Biochemist: The surface this binder covers is a mostly helical, lysine-rich patch on bacterial large ribosomal subunit protein uL10.

The target sequence is: MVSKEQKKEITKDLIDKLSRQKAVIFFDYTGLKVNKFQELRGKLREHEIECQAYKKTLTALSLEKAGFKGLKKSDLPGQVALIFGYNDEILPAKILHNFSKENKEIKILSGFVNGEYLDYSAIESLAILPSRQELLSRVINSILSPVSNLANVFNGNLIKLINILKNLKLEA

The starting 83-residue minibinder is: GPGPFKPRLLKDGEDASEEDLAAAEAIAEALANGEDVDEVLEDYEDWLAIVDENENGNLILYAAPDDDDSDALFVFELKDDDQ

Backbone model:
């Protein structure tokens, strides 16, 4: 039996996580085996992403207190868990989405990203986007790629120029 | 109606049972009469509650039956007659 003090500590913990997160995702894990739930939690923990189950009533109260709008208590069916992303708005959705492909018991419900409510469809769309780190890597590679291409073009154009000068009367 | 505290069923909640509504009204009445929030909630051990303050420093209480099959959520706040 959970004591009144234990309930207050669980509530304080949930409120703290909600105040620090950049993304929170709700999913139904009904029927998911315990070892699979721990596997998901381990994958998330590798990226400093937390996953924890809370009672539906406590979740709804905590969301209301924290000012998150758009989610009703009835939108949290089944056995519900929360994923808290603190450093990346996209990665939590990506990991959950990929895990759910191999674990059909998981039903992604909805979430909040930067305070904005996202339904299932929006979460799924978010999951296919490049992560913040991937976007930064693409920008860096694009900058470095023109430098590498310039070097290759310079060498190729010089050889091409030499060949053109040898064959001054083109097509002849 | 009743004192400065008025229970509010959240817009997105479903219909509360008559029992839950009666409990919410009793909580609101007790708070309006100046009873301590922790003492009032001792009679409602099957409820979860979060005690907070609004922007004006006035008490706001978020509370609901600890029943995952119930959609009732209540916000108890001072009735603002100066809106």

Structural biologist: Every structure and binding effect we discuss is computed, not measured. Each candidate carries replacements in the binder and is compared with the parent, the best design so far.

Biochemist: Does R8K with A72F represent an improvement in predicted binding?

Structural biologist: No, a large regression, with no reliable placement on the target. Neither binder Arg8 nor Ala72 has a consistent contact in the parent. A bulky ring at 72 might disturb the binder loop that meets the target, but contacts alone don't explain this.

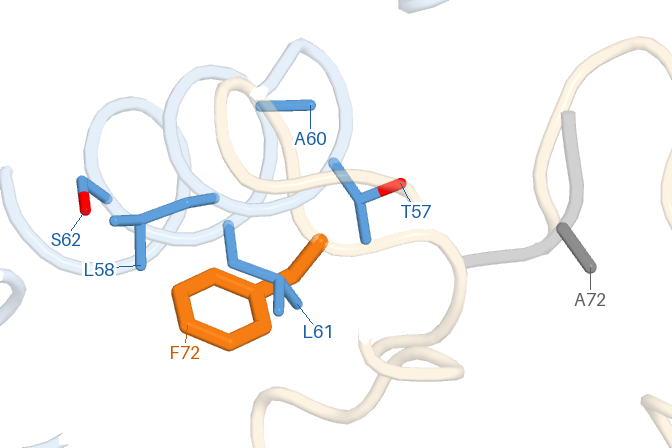
A72F near target Thr57, Leu58, Ala60, Leu61 and Ser62, with the old side chain gray, the new one orange and target residues blue. These views use one predicted model apiece and draw its polar contacts as dashes; only those that persist from model to model count as bonds in the text.

Biochemist: Would swapping the parent for D38Q with Y62L improve our hit?

Structural biologist: No, a major predicted setback, and the binding arrangement becomes uncertain. Binder Asp38 only grazes target Lys4 and Lys8, while Tyr62 lies against target Glu64 and Lys65. Losing either the negative charge or the broad ring could be responsible.

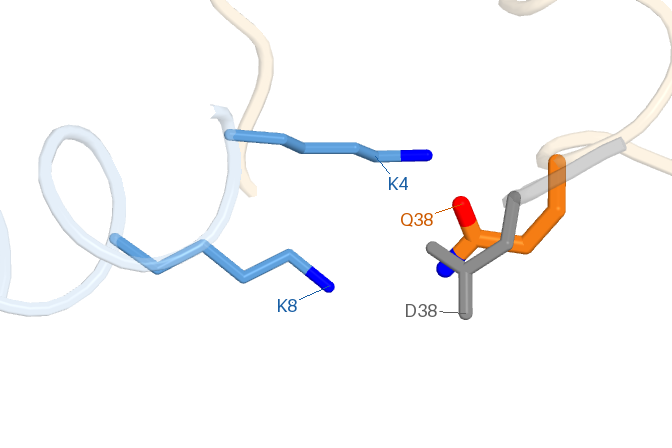
D38Q beside target Lys4 and Lys8.

Biochemist: In what direction, if any, would L10M with D68G move binding?

Structural biologist: Downward, in the prediction. Binder Leu10 rests against target Glu64 and Asp68 against target Lys56, and neither new residue keeps a contact. Binder Asp66 picks up target Thr57, apparently too little to compensate.

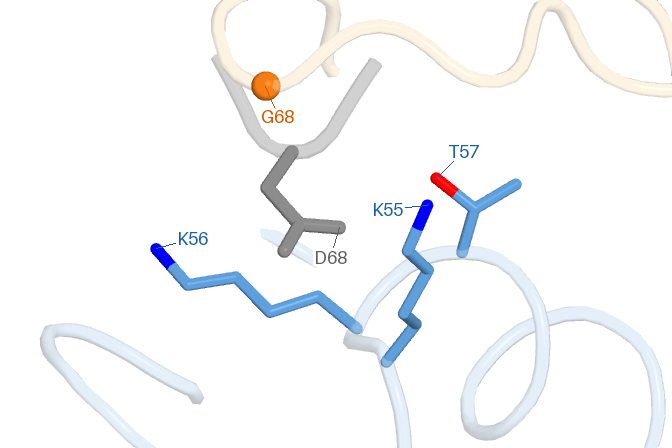
D68G with target Lys55, Lys56 and Thr57.

Biochemist: Does D12S with E42R retain less affinity than the parent?

Structural biologist: No, it is predicted to retain about the same. Binder position 12 stays off the interface, and Arg42 gives up only Glu42's marginal contact with target Lys4. Binder Val75 now meets target Glu64, but the starting design remains the parent.

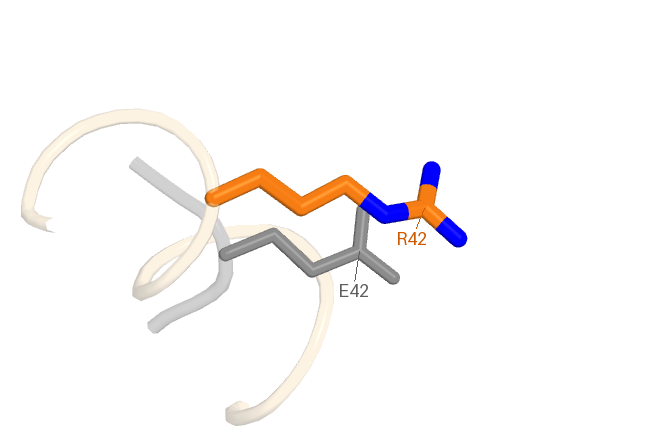
E42R, with no target residue close enough to draw.

Biochemist: Would A49F with A64D bind better or worse?

Structural biologist: Far worse, as modelled, with no dependable docking. Binder Ala64 sits against target Leu61, which Ala49 just brushes. Aspartate would put a charge against that hydrophobic side chain, and phenylalanine may crowd the area, though the two effects can't be separated.

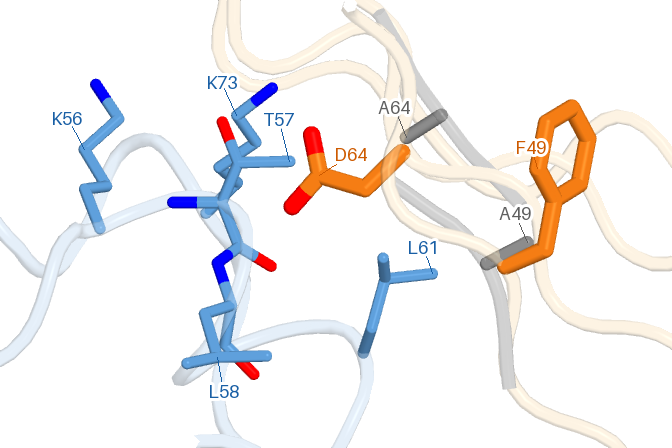
A64D and A49F near target Lys56, Thr57, Leu58, Leu61 and Lys73.

Biochemist: Does F5L with E53K undermine what the parent already does well?

Structural biologist: No, it is predicted to build on it, and this candidate becomes the parent. Neither binder position holds a contact with the target before or after, so the contacts don't explain the gain.

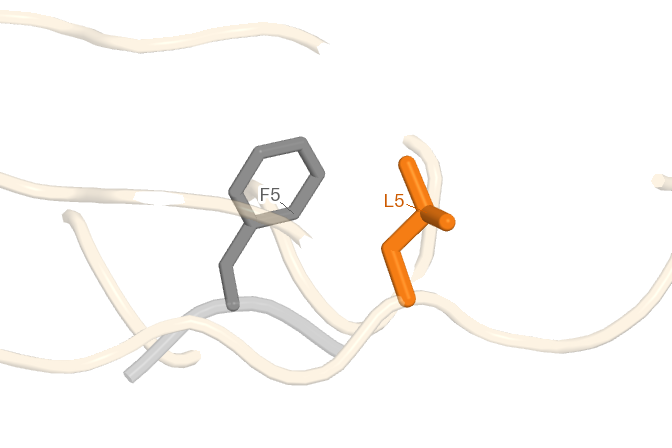
F5L, with no target residue within drawing range.

Biochemist: Is D52Y with D71S an improvement on this new parent?

Structural biologist: No, a severe predicted regression, leaving no trustworthy complex. Binder Asp52 forms a salt bridge with target Lys65. Asp71 lies against target Lys72 and Ser74, hydrogen-bonding to Ser74 and to the backbone of target Lys73 and Ser74. Tyrosine cannot make the salt bridge, and serine probably cannot reproduce that network.

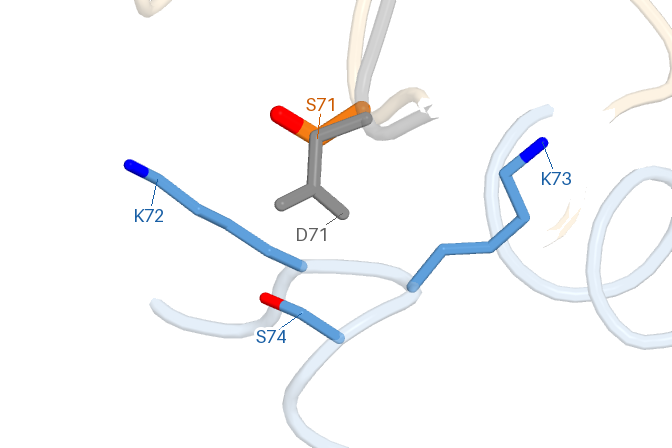
D71S beside target Lys72, Lys73 and Ser74.

Biochemist: Would trading the parent for Y62N with L73V improve our hit?

Structural biologist: No, a large predicted setback, again without a reliable placement. Binder Tyr62 covers target Glu64 and Lys65, and Leu73 covers target Ala60, Leu61 and Glu64. Both replacements are smaller, so I infer that they leave this helix poorly covered.

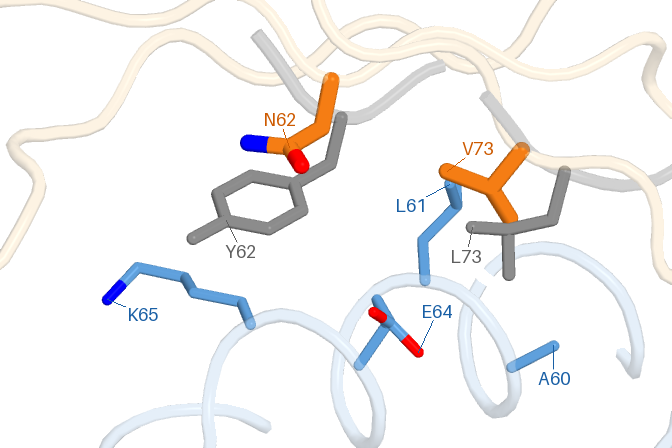
L73V and Y62N facing target Ala60, Leu61, Glu64 and Lys65.

Biochemist: Which way, if any, would P65L with D68E move binding?

Structural biologist: Downward, by the computation. Binder Pro65 has a backbone hydrogen bond to target Lys73 that Leu65 lacks, perhaps because proline's rigidity positions the backbone. Glu68, like Asp68 in this parent, only skims the target. Binder Glu14 gains a salt bridge to target Lys72, and Leu41 and Tyr44 gain backbone hydrogen bonds to target Lys4. However, binder Leu48 loses target Thr57 and Leu58, and Ile50 loses target Ile15.

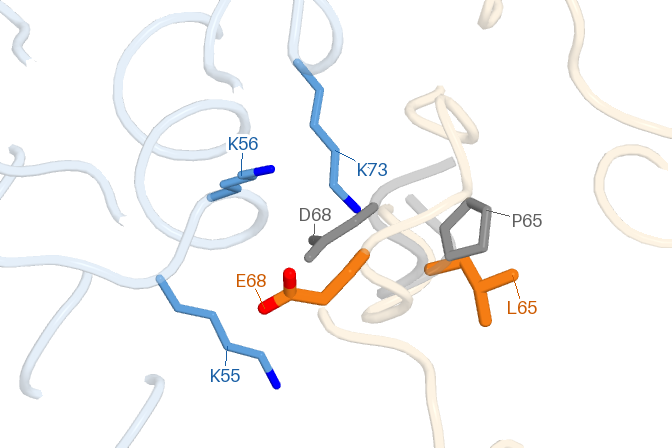
D68E and P65L near target Lys55, Lys56 and Lys73.

Biochemist: Does P65V with L73Q retain less affinity?

Structural biologist: Yes, much less is predicted. Valine also drops the hydrogen bond to target Lys73. Binder Gln73 touches target Ala60 and bonds to its backbone, but gives up leucine's contacts with target Leu61 and Glu64. Binder Leu48, Ile50 and Ala64 lose target Thr57, Ile15 and Leu61, respectively. New backbone bonds to target Lys4 again appear, and seem a poor exchange for that packing.

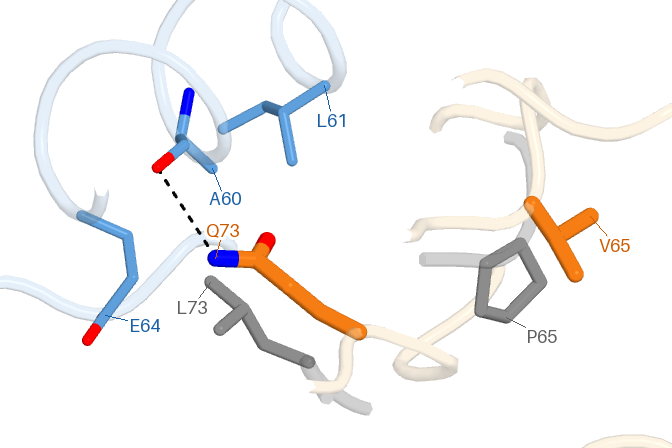
L73Q and P65V with target Ala60, Leu61 and Glu64.

Biochemist: Would V40A with L48D bind better or worse than the parent?

Structural biologist: Better, in the prediction, so both replacements carry forward in a new parent. Binder Leu48 lies against target Lys7, Thr57 and Leu58. Asp48 keeps the latter two contacts and forms salt bridges with target Lys7 and Lys55, so an acid appears to suit this spot between lysines. Position 40 stays off the interface, but nothing isolates its contribution.

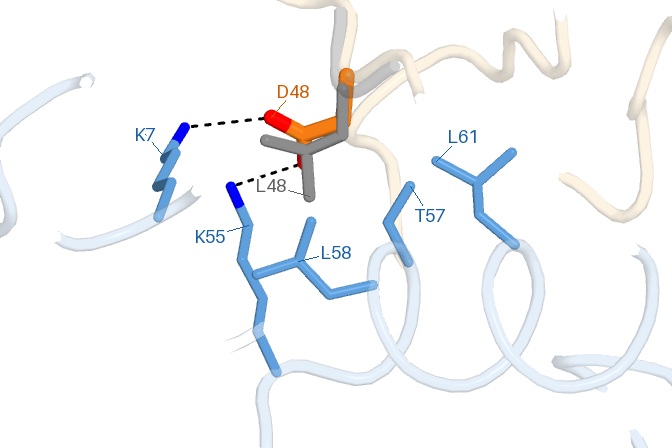
L48D among target Lys7, Lys55, Thr57, Leu58 and Leu61.

Biochemist: Does A49P with Y62F undermine what this parent does well?

Structural biologist: Yes, it is predicted to undermine it badly, and no convincing arrangement emerges. Phenylalanine keeps the ring that meets target Glu64 and Lys65, removing only the hydroxyl. Binder Ala49 hardly reaches target Leu61, but it sits in a strand, which proline can disrupt. We therefore can't conclude that the hydroxyl is essential.

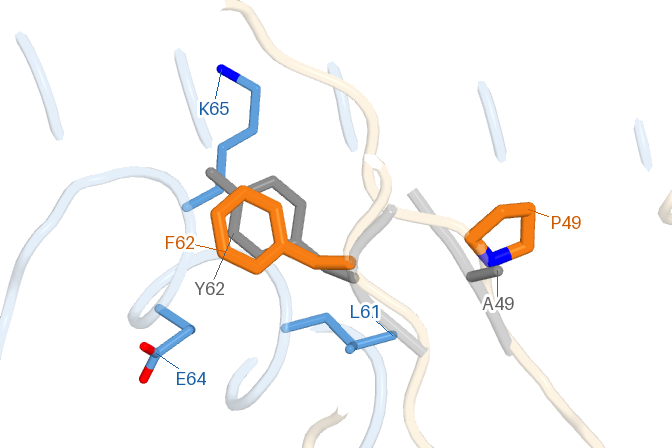
Y62F and A49P near target Leu61, Glu64 and Lys65.

Biochemist: Does K11Y with A64Y represent an improvement?

Structural biologist: No, a large predicted regression, with the binder's position unresolved. Binder Lys11 forms a salt bridge with target Glu64, which tyrosine cannot do. At 64, a large ring replaces the methyl group that meets target Leu61. Space there may be tight, which would also fit the A64D candidate.

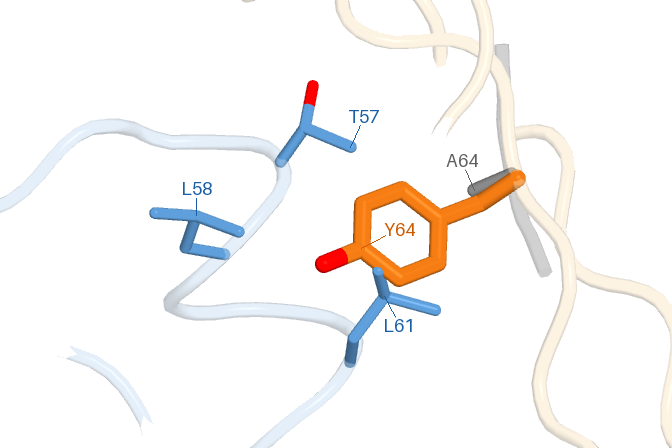
A64Y beside target Thr57, Leu58 and Leu61.

Biochemist: Would switching to K11E with I50V improve our hit?

Structural biologist: No, a predicted setback. Binder Lys11 pairs with target Glu64 while sitting near the like-charged target Lys69. Glu11 reverses this, pairing with Lys69 but facing Glu64's negative charge. The shorter Val50 keeps target Leu61 and Lys65 but no longer reaches target Thr11. Binder Asp66 also loses its packing against target Lys55. Either replacement could account for the decline.

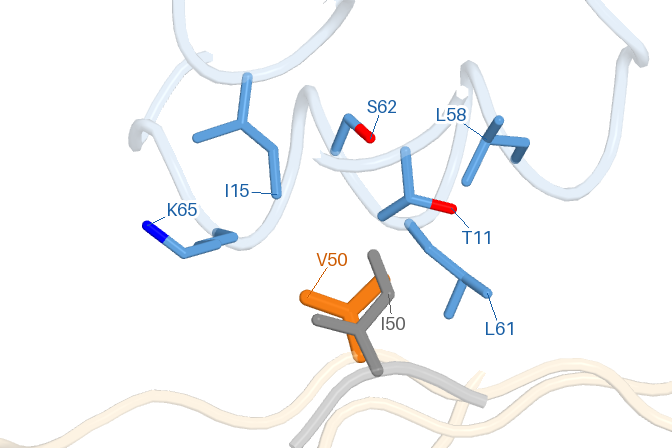
I50V with target Thr11, Ile15, Leu58, Leu61, Ser62 and Lys65.

Biochemist: In what direction, if any, would L9P with I50L move binding?

Structural biologist: Predicted binding stays about where it is, so we keep the parent. Binder position 9 is off the interface either way. Leu50 keeps isoleucine's contacts with target Thr11, Leu61 and Lys65, suggesting that a similarly sized hydrophobic residue will serve. Binder Asp52 loses its salt bridge to target Lys65 without an evident net cost.

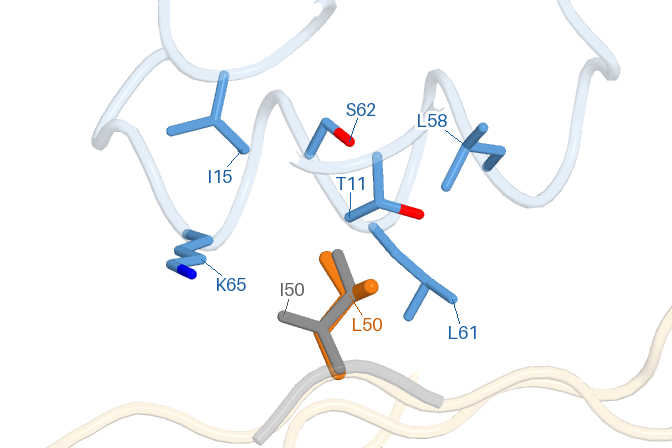
I50L with target Thr11, Ile15, Leu58, Leu61, Ser62 and Lys65.

Biochemist: Does K11R with V37Y retain less affinity than the parent?

Structural biologist: No, about the same is predicted, and the parent stays. Binder Arg11 preserves lysine's salt bridge to target Glu64 and its closeness to target Lys69. Tyr37 rests against target Lys4 and Lys8, whereas Val37 only grazes Lys8, but the added contact brings no apparent benefit.

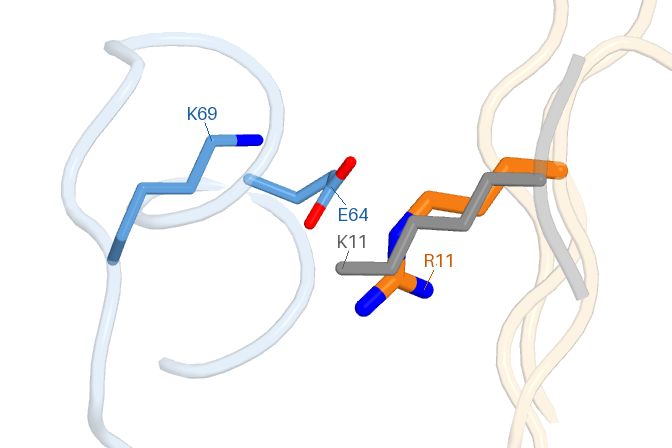
K11R beside target Glu64 and Lys69.

Biochemist: Which design is best overall?

Structural biologist: The one carrying F5L, V40A, L48D and E53K. It is predicted to bind far better than the start, with a confidently modelled interface.

Its sequence is: GPGPLKPRLLKDGEDASEEDLAAAEAIAEALANGEDVDEALEDYEDWDAIVDKNENGNLILYAAPDDDDSDALFVFELKDDDQ

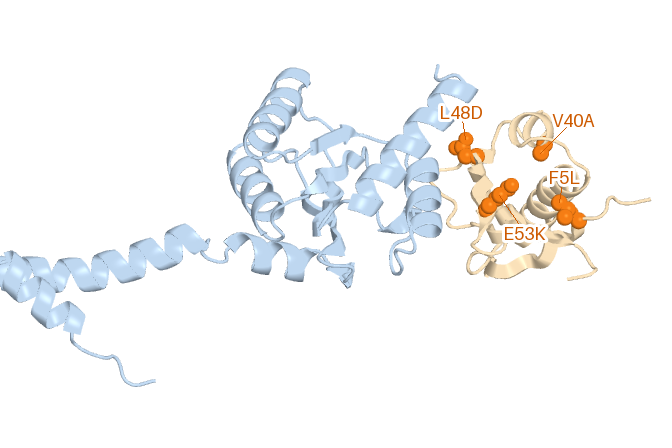
The final complex, with the target pale blue, the binder pale orange and side chains that differ from the start as orange spheres.

Biochemist: So what does this target want from a binder?

Structural biologist: The predictions favor a hydrophobic centre around target Leu61, with acids reaching the surrounding lysines. In the binder's centre, that means isoleucine or leucine at 50, a small alanine at 64 and leucine at 73, with Tyr62 across target Glu64 and Lys65.

Around it, binder Asp48 pairs with target Lys7 and Lys55, Asp66 with Lys55, Asp38 with Lys8 and Asp52 with Lys65, though that last bridge seems dispensable. Binder Pro65 and the following loop, especially Asp71, hydrogen-bond to target Lys73 and Ser74. Binder position 11 appears to suit lysine or arginine, opposite target Glu64.

The predictions disfavor charge or bulk at binder 64, shorter or polar residues at 73, and replacing Tyr62 or Pro65. Extra contacts with target Lys4 don't appear to repay lost central packing. Because every candidate changes two positions, these preferences for individual residues remain inferences.